# Exploring substitutions in a minibinder against RuvC

The target is the crossover junction endodeoxyribonuclease RuvC.

Target sequence: MTRIIGLDPGMSKTGWAIIDMDERSNIEFLGSGTISTGNKLGMGERLHVIFEQLKKVISLYSPSEAAIEKIFVNKNPKSSLTLGYARGIVILVLEITELTMNEYDTNYVKKSITGNGHADKDQVIFMVKQIIKNLNIKCHHAADALAVAICHVYTKSSYFVR

Starting binder sequence: DSLLEHYRIDLSSAEGAIESLVPMMVLQRKVQHAVDDEDRRELDRIAERMNDYIMDIKKNGSVDEIREEVAEVLAEGIELLRRIERKARAQ

In silico complex, binder last:
């Protein structure tokens, strides 16, 4: 039994999800949520909220592995930097809590779940809800975090172990 | 023992069709990294078609207009997983 935290970093909202994986890559959903920072807070204060709340989630669930989406620095330098700050805090928490970090491209996550690396959000969310029965996730950041966690399960699958 | 040991198909209703398609897709996703590149590409093509059919069925509330297409893609998925299983046993 391996416990995985999936993460979708963001300065305003950081999504997280916790799942357990068995040896047959069956998935049990344990919890999800969103760490929100108010836009009236200073940058340091917002990063502190992410740091402390993510530490609390990790303390509560005790995952052993982490899965996170890679980012692309592109045409919007300001939003790329802001995402980089939030992501840096998430990485620091993972290091401090001794979690193994695994990174996945957005298209790889989509392809892992749906077979199509260019699937739209509705297709990805539908498959996530089919993989996890009785799922009640309302925030797309938490859903994105769960998707990358599921991608990690499938990437590590040892279904045909000799 | 078999990838398909308890797998069942029911295309008589929209719900049955989804319950046939989804377990096939989940199984394909579980094995996608244990197969060669050619089989993985075929798994991905089949999964994409199955996803499109699932979205169609959800939108329309019915499988009636695409029942034959759904049956065909499920048969393709079954044959591919059987071939993958044979290759795995030969190694």
């Amino acid at each position: 039994m391996t416990r995985i935290i999936g993460l979708d970093p963001g300065m305003s909202k950081t999504g997280w999800a916790i799942i357990d994986m068995d040896e047959r890559s069956n998935i049990e959903f344990l919890g999800s949520g969103t760490i929100s920072t108010g836009n009236k807070l200073g940058m340091g204060e917002r990063l502190h909220v992410i740091f402390e709340q993510l530490k609390k989630v990790i303390s509560l669930y005790s995952p052993s592995e982490a899965a996170i989406e890679k980012i692309f620095v592109n045409k919007n330098p300001k939003s790329s930097l802001t995402l980089g700050y939030a992501r840096g805090i998430v990485i620091l928490v993972l290091e401090i809590t001794e979690l193994t970090m695994n990174e996945y491209d957005t298209n790889y996550v989509k392809k892992s779940i749906t077979g199509n690396g260019h699937a739209d959000k509705d297709q990805v969310i539908f498959m996530v809800k089919q993989i996890i029965k009785n799922l009640n996730i309302k925030c797309h950041h938490a859903a994105d975090a769960l998707a990358v966690a599921i991608c990690h399960v499938y990437t590590k699958s040892s279904y045909f172990v000799r | 023992d078999s990838l398909l040991e308890h797998y069942r198909i029911d295309l008589s209703s929209a719900e049955g069709a989804i319950e046939s398609l989804v377990p096939m897709m989940v199984l394909q996703r579980k094995v996608q990294h244990a197969v060669d590149d050619e089989d993985r590409r075929e798994l991905d093509r089949i999964a994409e078609r199955m996803n499109d059919y699932i979205m169609d069925i959800k939108k329309n509330g019915s499988v009636d207009e695409i029942r034959e297409e759904v049956a065909e893609v499920l048969a393709e998925g079954i044959e591919l997983l059987r071939r993958i299983e044979r290759k795995a046993r030969a190694q």

All structures and binding outcomes here are computed predictions, and none has been measured in an experiment.

## Round 1: A34F + D44T

Problem: What happens when the binder takes an aromatic ring at loop position 34 and gives up a charge in helix 2?

Solution: The variant is a poorer predicted binder, so the starting design remains the current lead. F34 lies against target S157 and S158, abandoning alanine's contact with F160. T44 still touches target K111 but cannot form a salt bridge, and binder R29 loses its hydrogen bond to that lysine's backbone. Either substitution could be responsible.

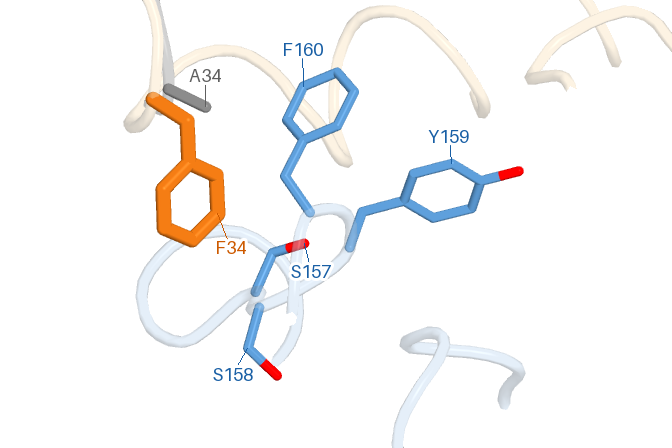
A34F beside target S157, S158, Y159 and F160, with the old side chain gray, the new one orange and target residues blue. Dashes in these pictures mark polar contacts in a single prediction; some don't hold up in repeat predictions, and the text doesn't count them.

## Round 2: K30R + K58R

Problem: Does exchanging lysine for arginine in helices 1 and 2 matter?

Solution: Predicted binding is about the same, and neither substitution is kept. R30 retains a hydrogen bond to target N26 and adds one to the R24 backbone, while R58 forms a salt bridge with target D122. Lost packing, of binder position 30 on target S25 and binder M55 on target F126, may offset these additions.

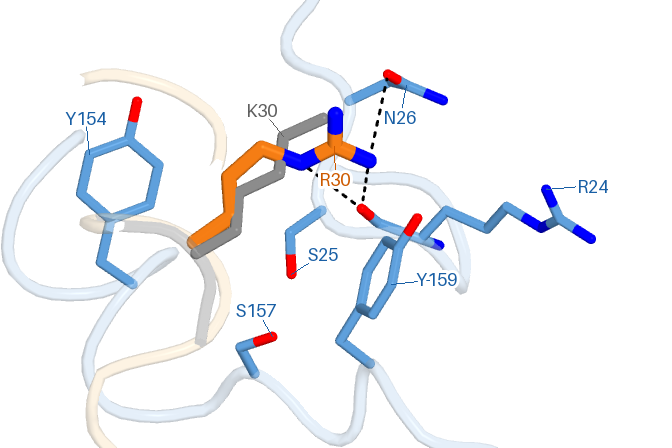
K30R with target R24, S25, N26 and Y154.

## Round 3: N51H + A88E

Problem: How does the design fare with histidine in helix 2 and glutamate in helix 3?

Solution: It is a far better predicted binder and becomes the current lead. Where N51 only grazed the target, H51 hydrogen-bonds to the T114 backbone and rests against T114, N116 and Q123. E88 touches target F160, as alanine did. A ring that fills space while offering a hydrogen bond seems the likelier cause, but the substitutions are not tested separately.

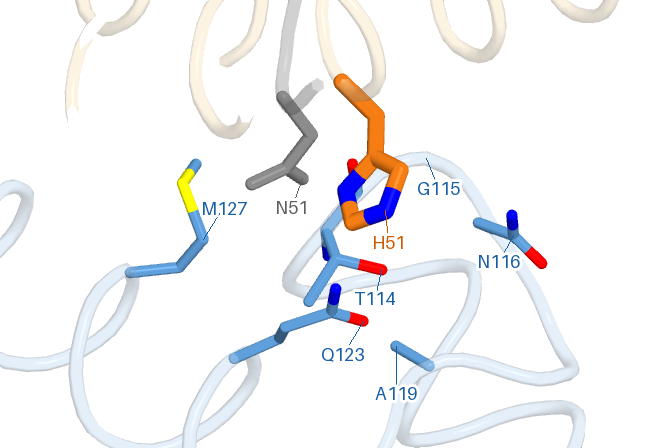
N51H among target T114, N116, Q123 and M127.

## Round 4: E19D + A34Q

Problem: What follows from shortening an acid in helix 1 and placing glutamine at loop position 34?

Solution: The pair is superior by the score, and both substitutions carry forward. D19 forms a salt bridge with target K133, which E19 scarcely reached. Q34 preserves the packing against target F160 and adds hydrogen bonds to S158 and the backbone of Y159 and F160. Its flexible amide plausibly suits this loop's exposed backbone, which the phenylalanine side chain in round 1 could not bond to. Binder E88 also gains a salt bridge with target R162.

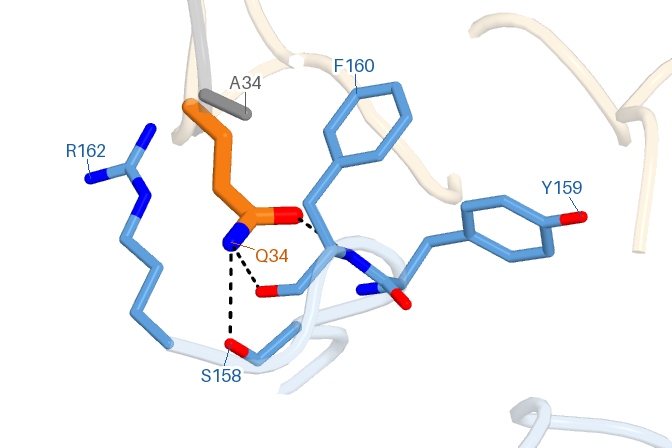
A34Q alongside target S158, Y159, F160 and R162.

## Round 5: M25H + H33N

Problem: What is the effect of histidine in helix 1 together with asparagine in the following loop?

Solution: This is a far poorer predicted binder, and the current lead stands. H25 keeps methionine's contact with target T114 and also touches M127. N33 trades packing against target T155 for a hydrogen bond to the Y154 backbone. However, binder I18 and V22 lose their contacts with target Q130 and I131, respectively, suggesting that a polar ring at 25 disturbs how helix 1 sits.

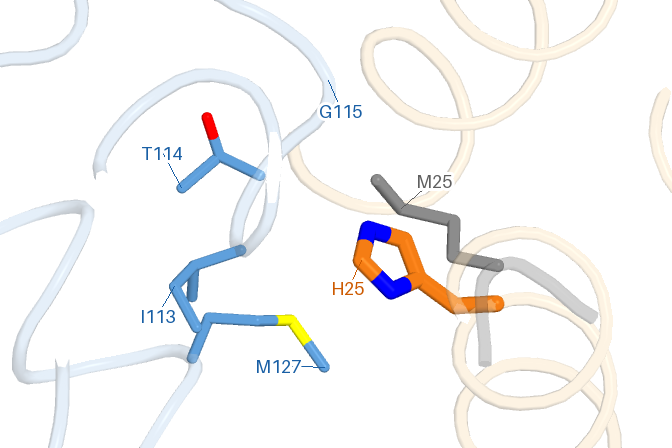
M25H near target I113, T114, G115 and M127.

## Round 6: M25H + E48G

Problem: How does M25H behave when paired with glycine in helix 2?

Solution: The result is far inferior by the score and is discarded. Position 48 has little target contact before or after, although glycine can destabilize a helix. H25 again touches target T114 and M127, and the same helix 1 contacts with target Q130 and I131 vanish. The repetition casts suspicion on M25H without isolating it.

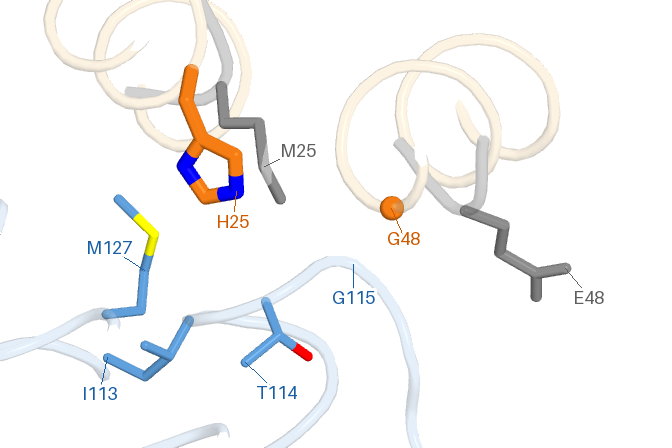
M25H + E48G with target I113, T114, G115 and M127.

## Round 7: M55E + K58F

Problem: What if helix 2 gains an acid at 55 and an aromatic ring at 58?

Solution: A poorer predicted binder results, leaving the current lead in place. M55 lay against target Q123 and M127, whereas E55 touches F126 instead. F58 contacts target F126, just as lysine did. Placing a charge beside this largely nonpolar patch may be the cost, though the two effects cannot be separated.

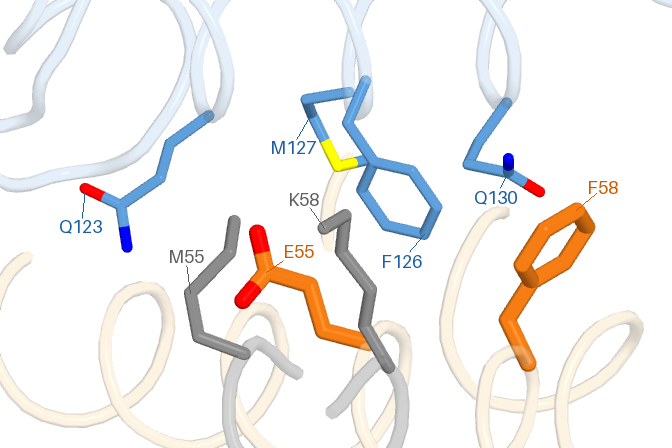
M55E + K58F facing target Q123, F126, M127 and Q130.

## Round 8: M25N + I54F

Problem: How do a short amide in helix 1 and a bulkier hydrophobic residue in helix 2 compare with the current lead?

Solution: By the score they are far inferior, and both are dropped. N25 replaces packing against target T114 with a hydrogen bond to the I113 backbone. F54 touches target F126 but loses isoleucine's contact with M127. Binder R29 also loses its bonds to the backbone of target K111 and S112. Position 25 may prefer a flexible nonpolar chain, although F54 could share the blame.

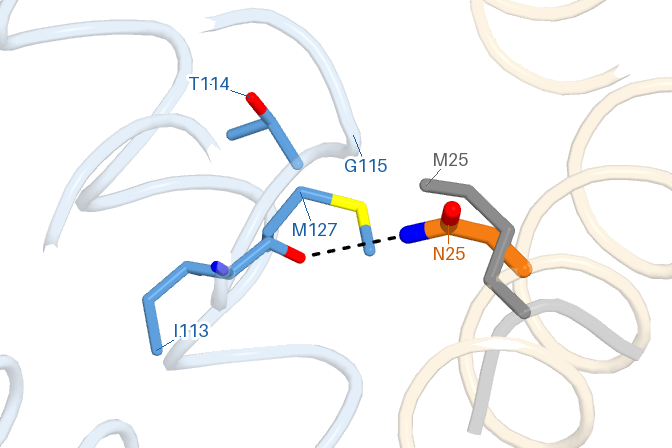
M25N beside target I113, T114, G115 and M127.

## Round 9: E85D + E88L

Problem: In helix 3, what comes of shortening one glutamate and turning another into leucine?

Solution: The design is a poorer predicted binder and is set aside. D85 gains a hydrogen bond to target Y159, and L88 leans on the same tyrosine. Gone are E88's salt bridge with target R162 and its packing against F160, a residue that binder V31 also releases. These losses appear to outweigh the gains.

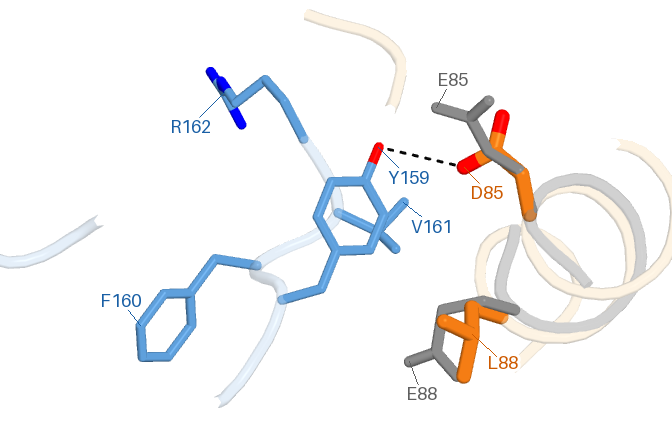
E85D + E88L with target Y159, F160, V161 and R162.

## Round 10: R29I + D44E

Problem: What do a branched hydrophobic residue in helix 1 and a longer acid in helix 2 do together?

Solution: They give a far poorer predicted binder, so neither is retained. E44 preserves the salt bridge with target K111. I29 nestles against target I113, T114 and Y154, but cannot reproduce arginine's hydrogen bonds to the K111 and S112 backbone. Binder D19 also loses its salt bridge with target K133, so the cost may involve a broader shift along helix 1.

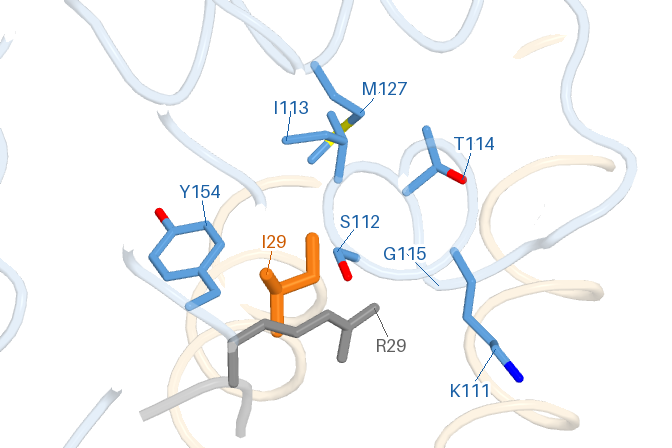
R29I among target K111, S112, I113, T114 and Y154.

## Round 11: R29Q + Q34S

Problem: How does the binder respond to smaller polar residues at helix position 29 and loop position 34?

Solution: The variant is about level by the score, and the current lead is unchanged. Q29 still lies against target S112 and Y154, and S34 against target F160, but both positions lose their hydrogen bonds. A new bond from binder H33 to target Y108 may compensate in part. The contacts do not fully explain the tie, which cautions against blaming round 10 on lost hydrogen bonds alone.

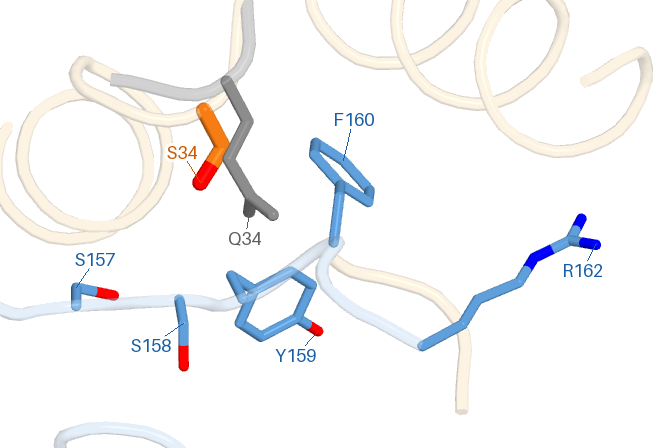
Q34S near target S158, Y159, F160 and R162.

## Round 12: Q28M + H33N

Problem: What happens when the loop substitution H33N is paired with methionine in helix 1?

Solution: This combination is a better predicted binder and takes over as the current lead. H33 rested against target T155, whereas N33 hydrogen-bonds to the backbone of Y154, T155 and S157. Position 28 makes no consistent target contact in either form. The compact amide is the visible explanation, though M28 could help indirectly. The result also points toward M25H as the trouble in round 5.

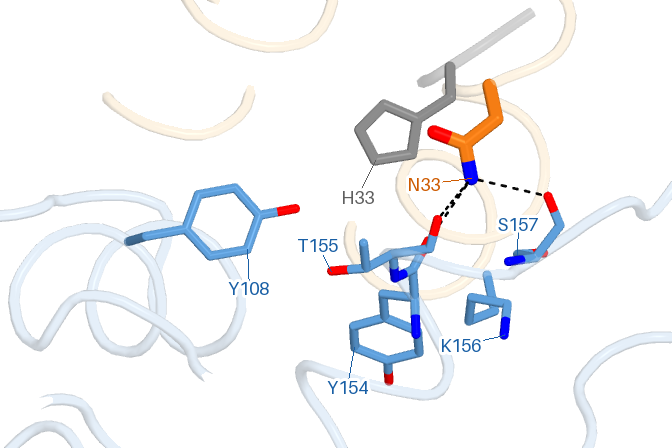
H33N with target Y108, Y154, T155 and S157.

## Round 13: Q32E + E48N

Problem: What if an amide becomes an acid in helix 1 while an acid becomes an amide in helix 2?

Solution: The variant is far inferior by the score and is not adopted. Q32 hydrogen-bonded to the backbone of target Y154, but E32, whose charged side chain cannot donate a hydrogen bond, merely brushes target Y108. Neighboring binder N33 loses its bonds to target Y154 and S157. Since position 48 stays peripheral, disruption of this network is the likelier cause.

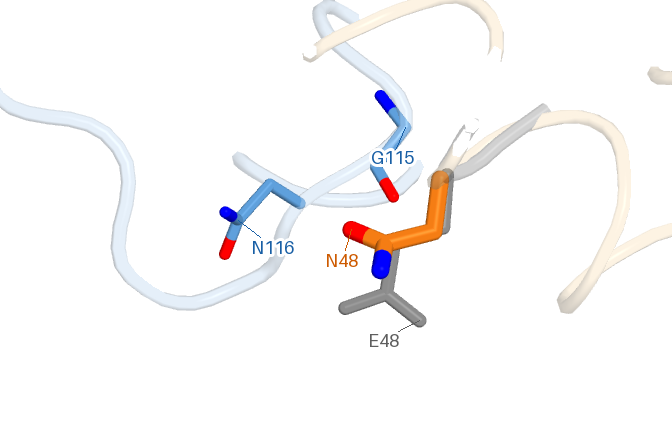
E48N near target G115 and N116.

## Round 14: D19A + Q34N

Problem: What results from removing an acid in helix 1 and shortening the loop amide by one carbon?

Solution: The design is a far poorer predicted binder, and the current lead stays. The binder adopts a different pose. Q34 engaged target S158, Y159, F160 and R162, while N34 holds no lasting contact. D19 was by now only skimming target Q130, and A19 just grazes target Y85. Reduced reach at 34 may contribute, but serine was tolerated there in round 11, so length alone is an incomplete explanation.

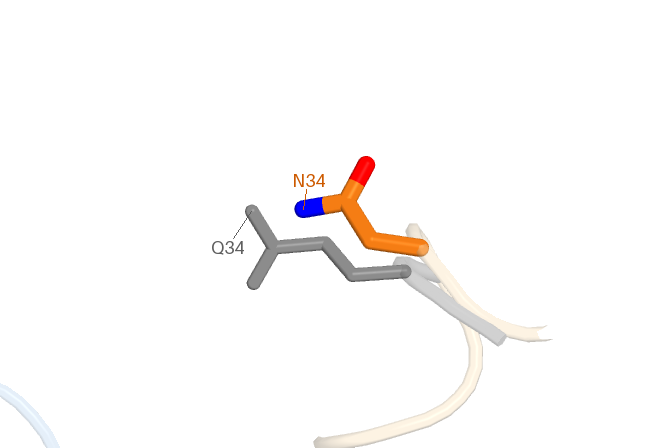
Q34N with the old binder laid onto the new pose and no target residue close enough to draw.

## Round 15: A47G + H51F

Problem: How does helix 2 fare with glycine at 47 and a nonpolar ring at 51?

Solution: Predicted binding is essentially unchanged, and the pair is not carried forward. Position 47 remains marginal to the interface. F51 gives up the hydrogen bond to the target T114 backbone but spreads across T114, N116, A119, Q123 and M127. Broader packing may make up for the bond, suggesting that either ring can serve here.

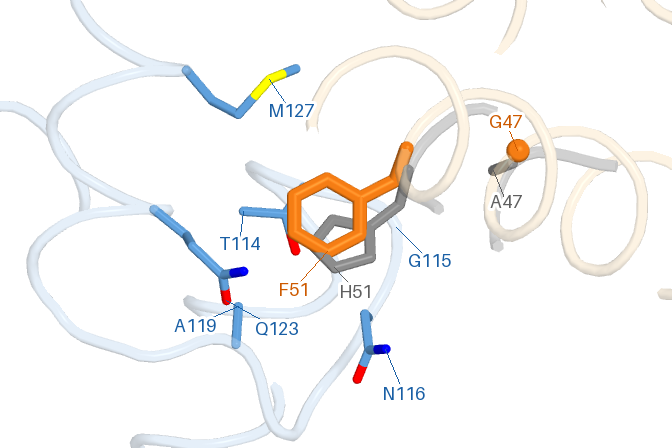
A47G + H51F among target T114, N116, A119, Q123 and M127.

## The final design

The best design is the current lead from round 12, a far better predicted binder than the start, with a confidently modelled interface. It carries E19D + Q28M + H33N + A34Q + N51H + A88E.

Final binder sequence: DSLLEHYRIDLSSAEGAIDSLVPMMVLMRKVQNQVDDEDRRELDRIAERMHDYIMDIKKNGSVDEIREEVAEVLAEGIELLRRIERKERAQ

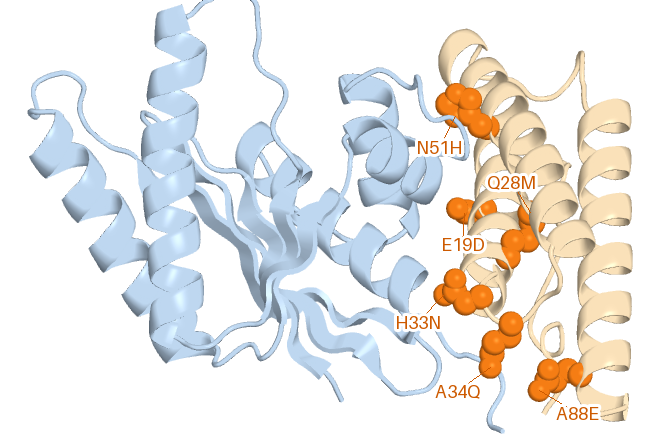
The final complex, with the target pale blue, the binder pale orange and side chains that differ from the start as orange spheres.

## What RuvC wants from a binder

The predictions favor amides at binder Q32, N33 and Q34, which hydrogen-bond to the target backbone between Y154 and R162. Around them, binder V31, I84 and E88 pack against target F160, and E88 pairs with target R162.

Elsewhere, they favor a ring at binder position 51 near target T114 and N116, and an acid at 44 facing target K111. Nonpolar binder residues I18, V22, M25, I54 and M55 cover the patch formed by target T114, F126, M127, Q130 and I131. Binder position 29 appears to suit a long polar side chain, arginine or possibly glutamine.

Because substitutions come in pairs, individual preferences remain inferences. With that caution, the predictions argue against histidine or asparagine at 25, isoleucine at 29, acids at 32 or 55, phenylalanine or asparagine at 34, and removing the charge at 44 or 88.